Substitutions in a minibinder against an HNH nuclease domain-containing protein

The target was an HNH nuclease domain-containing protein from Bacillales.

Target sequence: MTMTRPLLINEVINNKELCEIFLCAPQGGMRKSNRTNTLTLISDKSKLYDNKAVNEIYHYTGMGQNGEQKMSRQNLTLAQSNSNGVEVHFFEVLKKKEYTYRGLVELAGDPYQEQQKDKDGLLRLVWVFPLRLKDSKAKLTKIQSISNVVNELKEEFRALQQVENFPMTDTEKERMVKARIGQGKFKKLLIERECKCALCGVTDPRVLIASHIKPWSVSTNEERLDKNNGLLLCPNHDALFDKHLISFDVHGKIVISQTLDEVTRTFLNVHDELQVKLTEEQLSYMVGHYRNSI

Starting binder sequence: SMSMFEYELLKLVFKYLVEMLDEGDDIEFIQEFLIQVFKVLPFDEEFKKLFDEEKINNMNSKELKEFLMKLIEKVDEKMEELQ

Predicted starting complex, target first:
């Protein structure tokens, strides 16, 4: 017997639906079903794009909450998954009780051991499984992002053709084309580093915006393509950031303009407890953004 | 079908993809961008015959550059036909 219905990449389901689809137990991060011949892996860590597209390896910690993890049961099933005929399906829990389907995974290398804290904070050896997407969900996300860029170019070409009394020079045409392709590349780099809005968790690449920290208009060509000069933001947060109605201090804590009223803050999901993780390289750009916001 | 102006801009796209290859840029991005160009733009059947997604994905940088140069030549031919 196979899965009771198909799943789409990035489809969000609840625990009941997951159990009905895979005919598996309702608990645990590794759920085997002999009825569907599947192993379902659930990650509640935000394992964003840790590597570039060529190197998208997810390091999944095996089952066992306390003490040394054993290479048995579901851990053994996963370790042998390249040869035992069991399909391994991967879910991320990006929001409580919401399981996002990422697709089939396979072992990208041999399992290994490392020390990690258990649920009581005690160090113990765990098994770690290097996994990669079998049907490259990261590739599909990248494809959607690039397709959007090409569609924008197509629509821009047609709009410019309809303006007969506004001729573009060859230099202007070249600049427009390079800017659009450059923005597409920049967005791809940010999606590979981050999979969601830095502030809220919107994950759909069709709406996510690759926001420059140092404004594009005053950035050098190198800065325009530098992934450290960017944040991945949803439309609402991008608009606030671009207008300097929000910024971030040296610790990554949000700074909100006093002119942003309470109703707007509520509907745009902005509050004083928000924080982003900034690398030292991102922070070098953010200092300038912060100064222009105060 | 594509207009003269659309072919002119497409030629600039292909030329920039060649520049990116010459600078050692991300070949996977260039391959996928080119694939999406074929899928999104309303090419005629002659131009569509040049498209093979699997083949493009397996090209190295030299092969991809040569293919882009052939596409530029084809665009020039289409522009001459529209004159």
């Amino acid at each position: 017997m196979t899965m009771t219905r198909p799943l789409l990449i990035n489809e969000v389901i609840n625990n009941k639906e997951l159990c009905e689809i895979f005919l598996c137990a309702p608990q645990g991060g590794m759920r085997k079903s002999n009825r569907t011949n599947t192993l379902t892996l659930i990650s509640d860590k935000s394992k964003l794009y840790d590597n570039k597209a060529v190197n998208e390896i997810y390091h999944y910690t095996g089952m066992g909450q306390n003490g040394e993890q054993k290479m048995s049961r579901q851990n053994l099933t996963l370790a042998q998954s390249n040869s035992n005929g069991v399909e391994v399906h991967f879910f991320e829990v990006l929001k409580k009780k919401e399981y996002t389907y990422r697709g089939l995974v396979e072992l990208a290398g041999d399992p290994y051991q490392e020390q990690q804290k258990d649920k009581d904070g005690l160090l113990r050896l765990v098994w770690v499984f290097p996994l990669r997407l079998k049907d490259s969900k990261a590739k599909l996300t990248k494809i959607q992002s690039i397709s959007n860029v090409v569609n924008e170019l197509k629509e821009e070409f047609r709009a410019l053709q309809q303006v007969e009394n506004f001729p573009m020079t060859d230099t202007e045409k070249e600049r427009m084309v390079k800017a659009r392709i450059g923005q597409g590349k920049f967005k791809k780099l940010l999606i590979e580093r981050e999979c969601k809005c830095a502030l809220c968790g919107v994950t759909d690449p069709r709406v996510l915006i690759a926001s420059h920290i140092k404004p594009w208009s005053v950035s050098t060509n190198e800065e325009r393509l530098d992934k450290n000069n960017g944040l991945l933001l949803c439309p609402n947060h991008d608009a606030l950031f671009d207008k300097h109605l929000i910024s971030f201090d040296v610790h990554g804590k949000i700074v909100i303009s006093q002119t942003l009223d309470e109703v707007t803050r509520t509907f745009l999901n902005v509050h004083d407890e928000l924080q982003v993780k900034l690398t030292e390289e991102q922070l070098s750009y953010m200092v300038g953004h912060y100064r222009n916001s105060i | 079908s594509m207009s003269m102006f659309e072919y002119e801009l497409l030629k600039l796209v292909f030329k920039y993809l060649v520049e990116m290859l010459d600078e050692g840029d991300d070949i996977e991005f260039i391959q996928e961008f080119l694939i999406q160009v074929f899928k999104v733009l309303p090419f005629d059947e002659e131009f569509k015959k040049l498209f093979d997604e699997e083949k493009i994905n397996n090209m190295n940088s030299k092969e991809l550059k040569e293919f882009l140069m052939k596409l530029i030549e084809k665009v020039d031919e289409k522009m001459e036909e529209l004159q």

All structures and effects on binding described here were computed predictions, not measurements.

Round 1. The substitutions F5R, V13L and Q36E sent predicted binding sharply downward from the starting design, which remained the reference. Binder Phe5 had rested against target Phe157, Leu160, Gln161 and Lys173, binder Val13 had touched target Val177, and binder Gln36 had hydrogen-bonded to target Ser147. The variant could not be placed reliably, so a penalty for putting charges beside nonpolar surfaces was only a possible explanation.

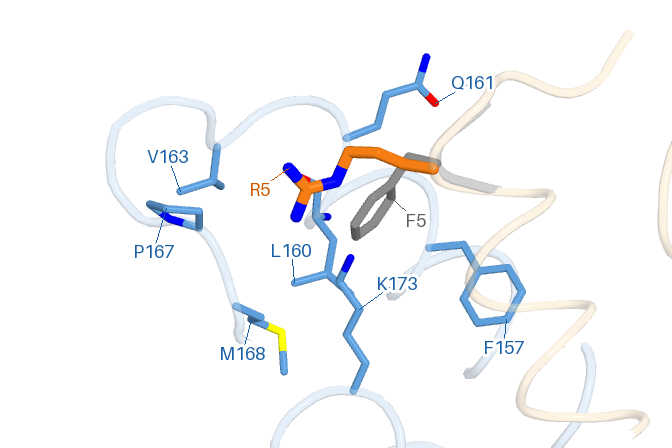
F5R is shown near target Phe157, Leu160, Gln161 and Lys173, with the old side chain gray, the new one orange and target residues blue. Only one of the repeated predictions is pictured each time, with dashes for its possible hydrogen bonds; the discussion ignores those that don't recur across predictions.

Round 2. The variant with F5M, E32K and L41A was judged strongly detrimental to predicted binding. Binder Met5 kept target Phe157 and Gln161 but lost Leu160 and Lys173. Binder Lys32 merely grazed target Ile146, whereas glutamate had lain against Ile143 and Ile146, and binder Ala41 no longer reached target Lys154. Thinner packing at any of these sites could have contributed.

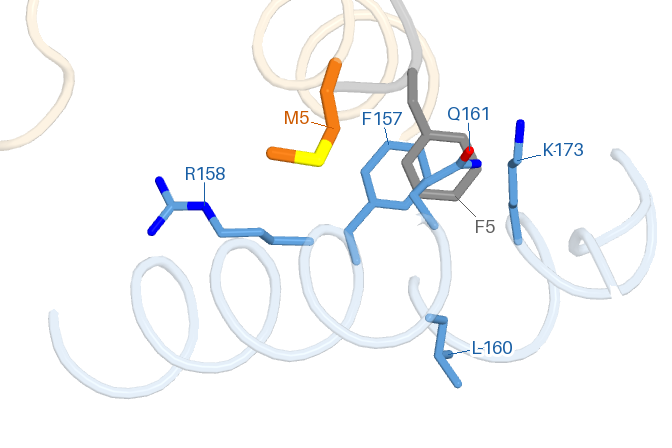
F5M is shown with target Phe157, Leu160, Gln161 and Lys173.

Round 3. The predicted effect of L9M and E32K on binding was highly unfavorable. Binder Met9 met target Phe157 and Lys173, as leucine had. Binder Lys32 retained target Ile146 but again lost Ile143, and the hydrogen bond from binder Gln36 to target Ser147 disappeared. This suggested a disturbance along the binder's second helix, without excluding a cost from methionine.

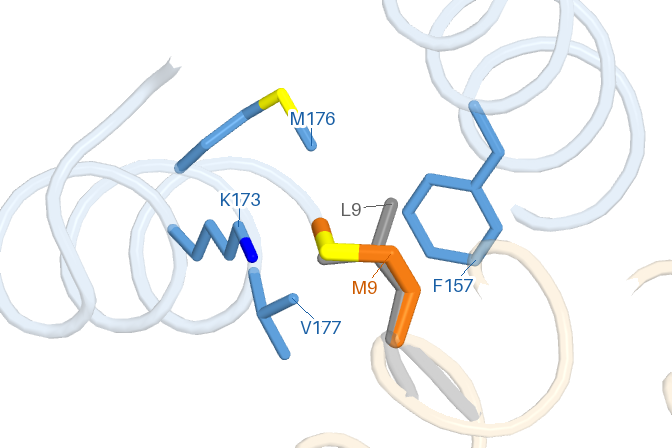
L9M is shown with target Phe157, Lys173, Met176 and Val177.

Round 4. With D25W and F29Y, modelled binding fell steeply. Binder Trp25 lay against target Lys185 and Leu225 but could not replace aspartate's salt bridge to Lys185. Binder Tyr29 added hydrogen bonds to the target backbone at Ile181 and Lys185, while those from binder Ser3 to target Gln161 and from the binder's Val40 backbone to target Lys154 were lost. The losses may have outweighed the gains.

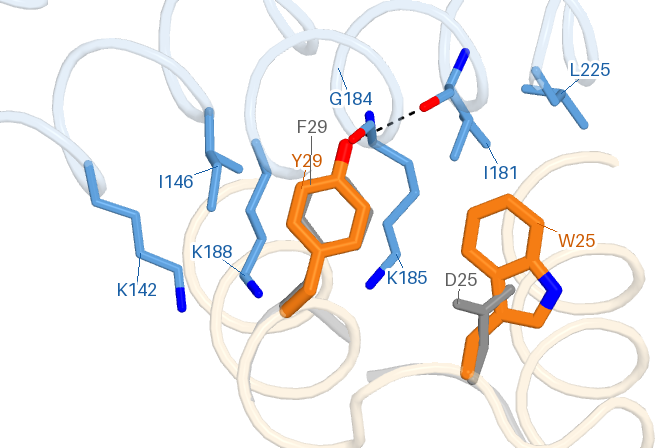
F29Y and D25W are shown near target Ile181, Lys185 and Leu225, with the old binder laid onto the new pose.

Round 5. The Y16F, D25N and F29M variant was predicted to bind far worse. In the reference, binder Tyr16 touched target Lys178 and Ile181, binder Asp25 paired with target Lys185, and binder Phe29 sat among target Ile146, Ile181, Gly184, Lys185 and Lys188. The substitutions removed a hydroxyl, a charge and an aromatic ring, but no dependable complex emerged to show which mattered.

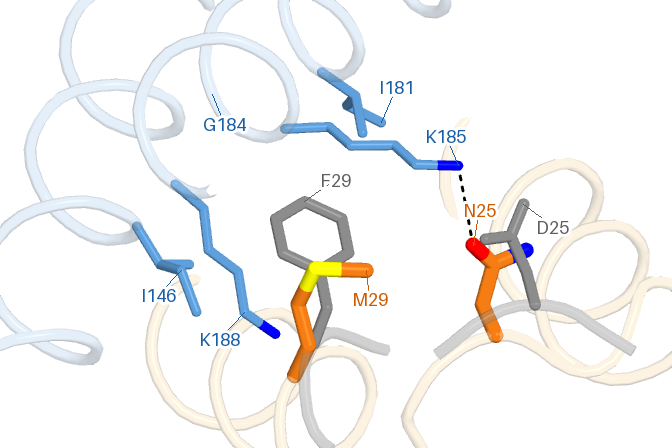
F29M and D25N are shown with target Ile146, Ile181, Lys185 and Lys188.

Round 6. The effect of E8N and Y16D on computed binding was detrimental. Binder Asn8 gave up glutamate's salt bridge to target Lys173. The binder also sat differently, its Asp16 meeting target Gly184 and Lys187 instead of Lys178 and Ile181, and hydrogen-bonding to the Lys187 backbone. A short, charged side chain probably suited the original packing site poorly.

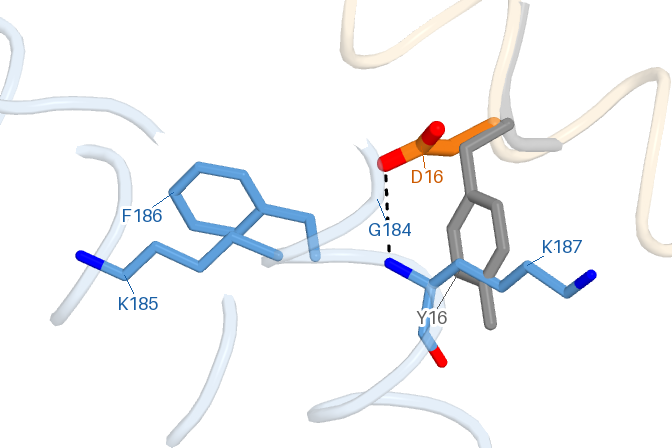
Y16D is shown near target Gly184 and Lys187, with the old binder laid onto the new pose.

Round 7. F5H, D25W and D26E moved predicted binding downward. Binder His5 hydrogen-bonded to target Gln161 but lost phenylalanine's other partners. Binder Trp25 again forfeited the salt bridge to target Lys185, although the longer binder Glu26 reached that lysine as well as target Lys188. Contacts from binder Val13 to target Val177 and from binder Val40 to target Lys154 also vanished, leaving no single cause.

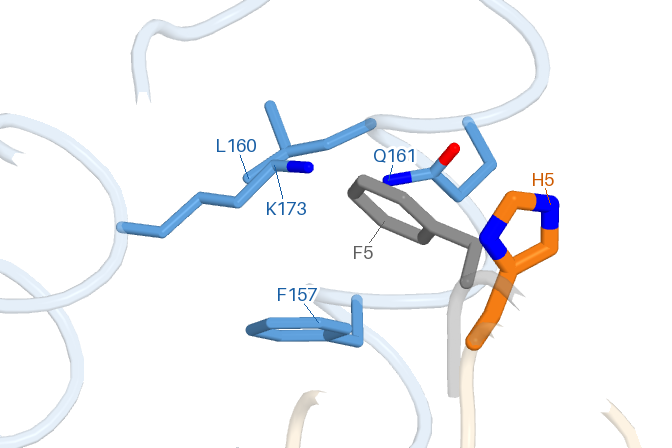
F5H is shown with target Phe157, Leu160, Gln161 and Lys173.

Round 8. The Y16I and F29Y variant was judged beneficial to predicted binding and replaced the starting design as the reference. On the first helix, binder Ile16 kept target Lys178 and Ile181 and added Val177. On the second, binder Tyr29 preserved phenylalanine's packing and hydrogen-bonded to the target backbone at Ile181 and Lys185. Binder Lys39 gained target Pro6 and Leu8, binder Val40 traded its bond to target Lys154 for contact with Leu8, and binder Val13 left target Val177. The contrast with round 4 suggested that tyrosine's accompanying substitution mattered.

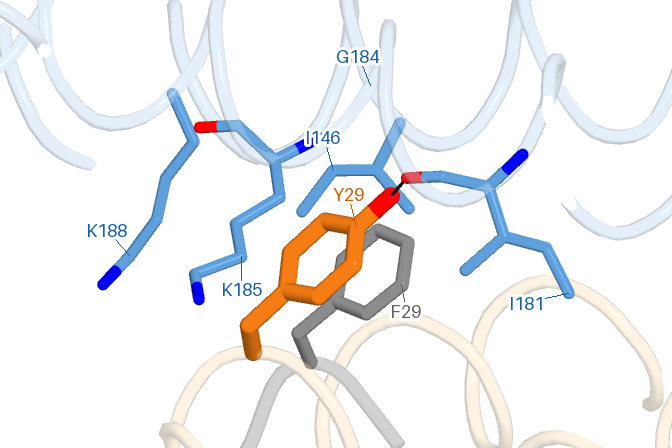
F29Y is shown with target Ile146, Ile181, Gly184, Lys185 and Lys188.

Round 9. The predicted effect of F5L, D25E and F33I on binding was unfavorable. Binder Phe33 had spanned target Ile146, Val149, Val150 and Ile181, whereas isoleucine reached only Val149. Binder Leu5 added target Phe157, and binder Glu25 kept the salt bridge to target Lys185, but binder Asp26 lost its bridge to target Lys188. Poorer coverage of the hydrophobic patch was a plausible cause.

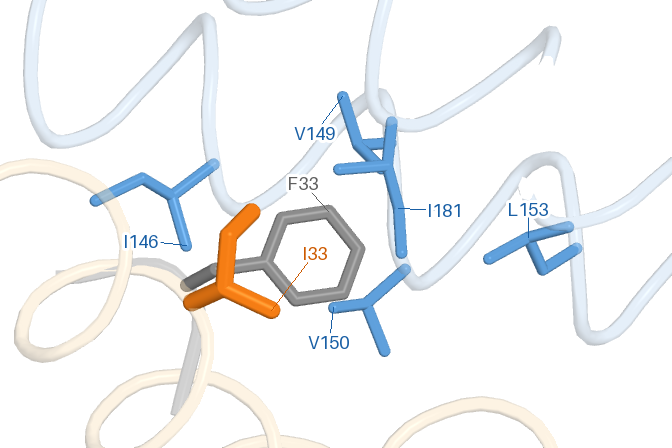
F33I is shown with target Ile146, Val149, Val150 and Ile181.

Round 10. E6D, L12I and L41Y moved modelled binding upward, and all were carried into the reference. Binder Asp6 maintained the salt bridge to target Arg158. Binder Ile12 kept target Phe157, Glu174 and Val177 while releasing Lys173. In the loop after the second helix, binder Tyr41 covered target Val150 as well as Lys154. Its broader ring may have helped, though no substitution was tested alone.

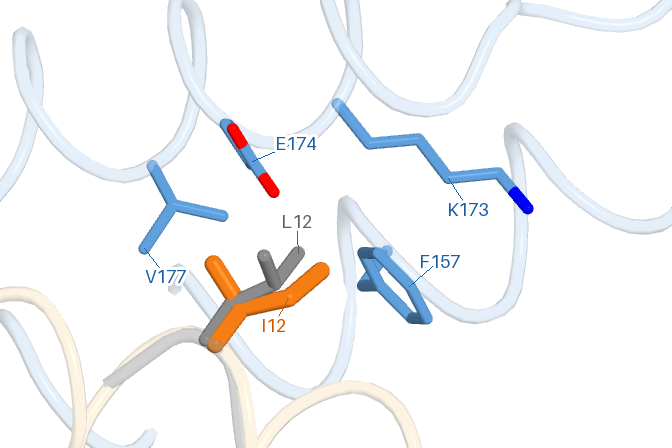
L12I is shown with target Phe157, Lys173, Glu174 and Val177.

Round 11. The L9G, V40I and F43V variant was rated much poorer in predicted binding. Binder Leu9 had nestled against target Leu153, Phe157 and Val177, while glycine scarcely reached Phe157. Binder Ile40 exchanged target Leu8 for Ser147 and Lys154, and binder position 43 had no lasting target contact before or after. Glycine probably left a hydrophobic gap and may have loosened the first helix.

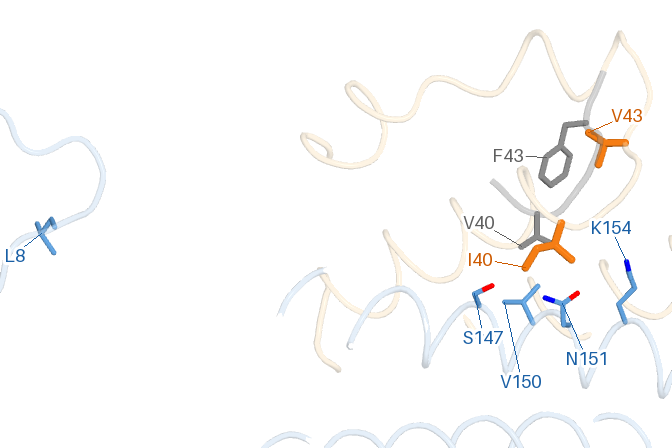
V40I and F43V are shown with target Leu8, Ser147, Val150, Asn151 and Lys154.

Round 12. The effect of F5H and E73P on predicted binding was about neutral, and neither was retained. Binder Phe5 now touched only target Gln161, a contact that histidine preserved. Binder position 73, in the fifth helix, made no consistent contact with the target, although proline there could still carry a cost in folding.

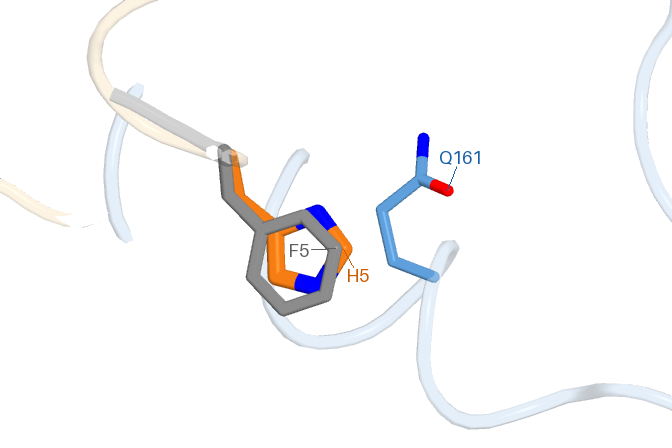
F5H is shown with target Gln161.

Round 13. F5H, V40I and K49A gave no clear shift in computed binding, so the reference stood. Binder His5 again met target Gln161, and binder position 49 stayed out of contact. Binder Ile40 kept target Leu8, Val150 and Asn151 and added Ser147. This tolerance for isoleucine pointed toward L9G or F43V as the source of the decline in round 11.

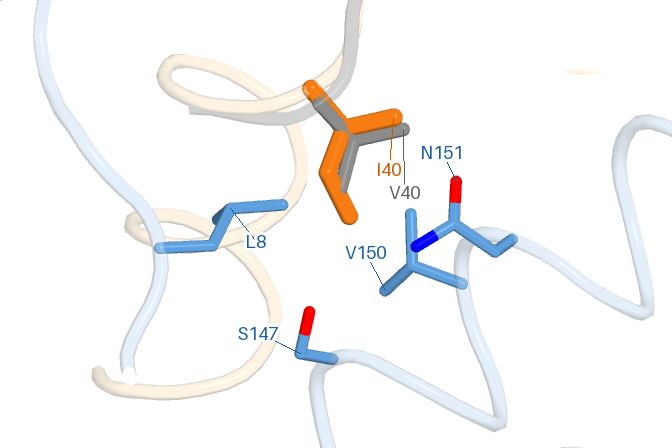
V40I is shown with target Leu8, Ser147, Val150 and Asn151.

Round 14. The I12V and Y29R variant was judged severely detrimental to predicted binding. Valine shortened the binder side chain facing target Phe157, Glu174 and Val177. Arginine replaced the ring beside target Lys185 and Lys188 with a positive charge. Lost packing and repulsion were both plausible, but the modelled placement was too uncertain to confirm either.

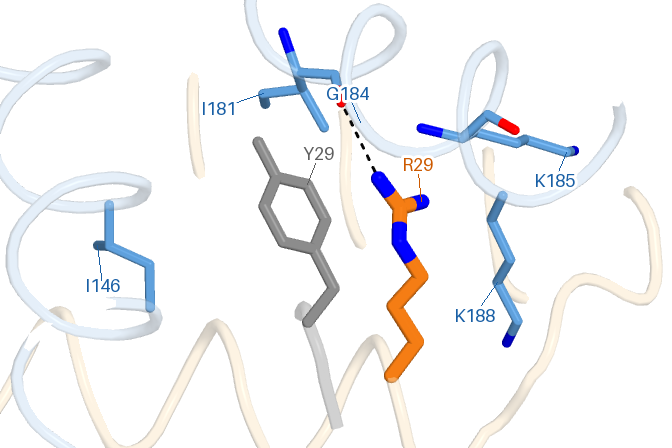
Y29R is shown with target Ile146, Ile181, Lys185 and Lys188.

Round 15. The expected effect of F5W, E8K and L9K on binding was strongly adverse. Binder Trp5 still touched only target Gln161. Binder Lys8 lost glutamate's contacts with target Phe157, Gln161 and Lys173, including the salt bridge. Binder Lys9 hydrogen-bonded to the target backbone at Leu153 and Lys154 but left Val177. Positive charges seemed ill suited to this nonpolar patch flanked by lysines.

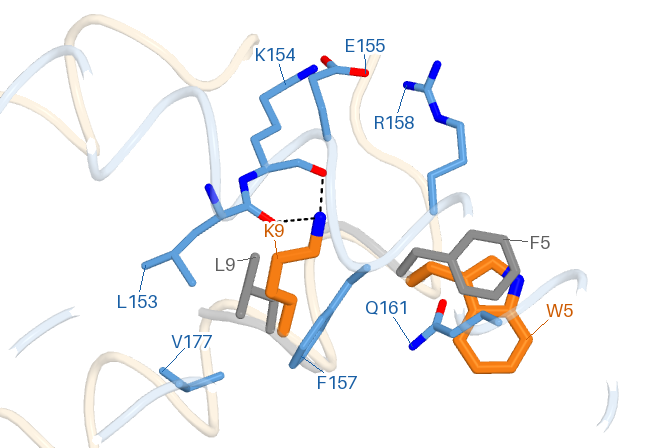
L9K and F5W are shown with target Leu153, Lys154, Phe157, Gln161 and Val177.

Round 16. With L9V and Y41N, predicted binding dropped far below the reference. Binder Val9 held target Phe157 but lost Leu153 and Val177. Binder Asn41 lost target Val150 and only brushed Lys154. New contacts elsewhere on the first helix apparently could not compensate for the smaller side chains.

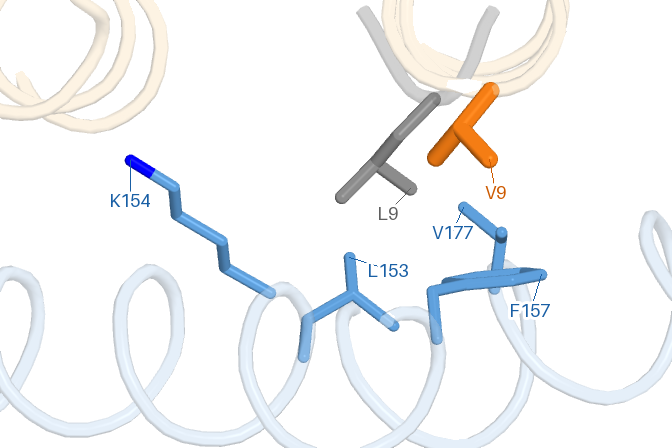
L9V is shown with target Leu153, Phe157 and Val177.

Round 17. The Y29F, Q36E and V40K variant was predicted to bind much more weakly. Binder Phe29 retained the ring's packing but lacked the hydroxyl for bonding to the target backbone. Binder Glu36 preserved glutamine's contacts. Binder Lys40 hydrogen-bonded to target Ser147 but lost Leu8, while binder Lys39 and Tyr41 withdrew from target Pro6 and Val150, respectively. Either end of the second helix could have been responsible.

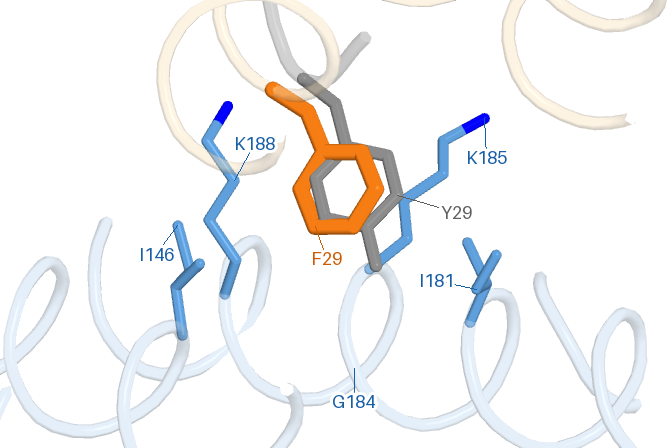
Y29F is shown with target Ile146, Ile181, Gly184, Lys185 and Lys188.

The best design was the reference from round 10, carrying E6D, L12I, Y16I, F29Y and L41Y. It had a confidently modelled interface and was predicted to bind far better than the start.

Final binder sequence: SMSMFDYELLKIVFKILVEMLDEGDDIEYIQEFLIQVFKVYPFDEEFKKLFDEEKINNMNSKELKEFLMKLIEKVDEKMEELQ

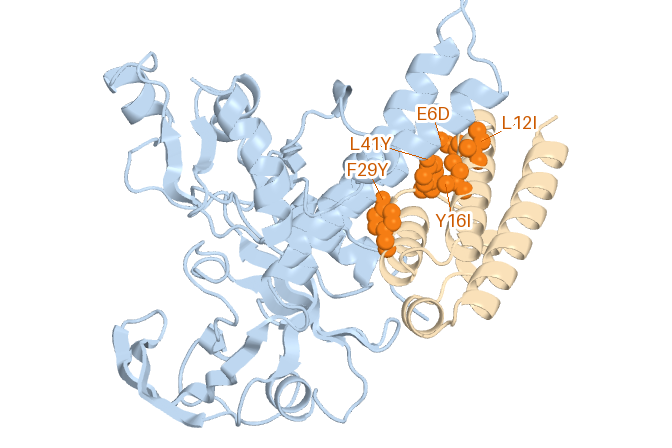
The final complex is shown with the target pale blue, the binder pale orange and the side chains that differ from the start as orange spheres.

The predictions favored a binder with aliphatic Leu9, Ile12 and Ile16 along its first helix, together covering target Phe157, Val177 and Ile181. They favored aromatic binder residues Phe33 and Tyr41 around target Val150, with valine or isoleucine at binder position 40. Tyrosine at binder position 29 supplied both a packing ring and hydrogen bonds to the target backbone. Around this core, acidic binder residues Asp6, Glu8, Glu19, Asp25 and Asp26 paired with target Arg158, Lys173, Lys178, Lys185 and Lys188, respectively.

The predictions disfavored variants that shrank binder positions 9, 33 or 41, removed the acids at 8 or 25, or placed positive charges at 9, 29, 32 or 40. Because substitutions always came in groups, each of these preferences remained an inference.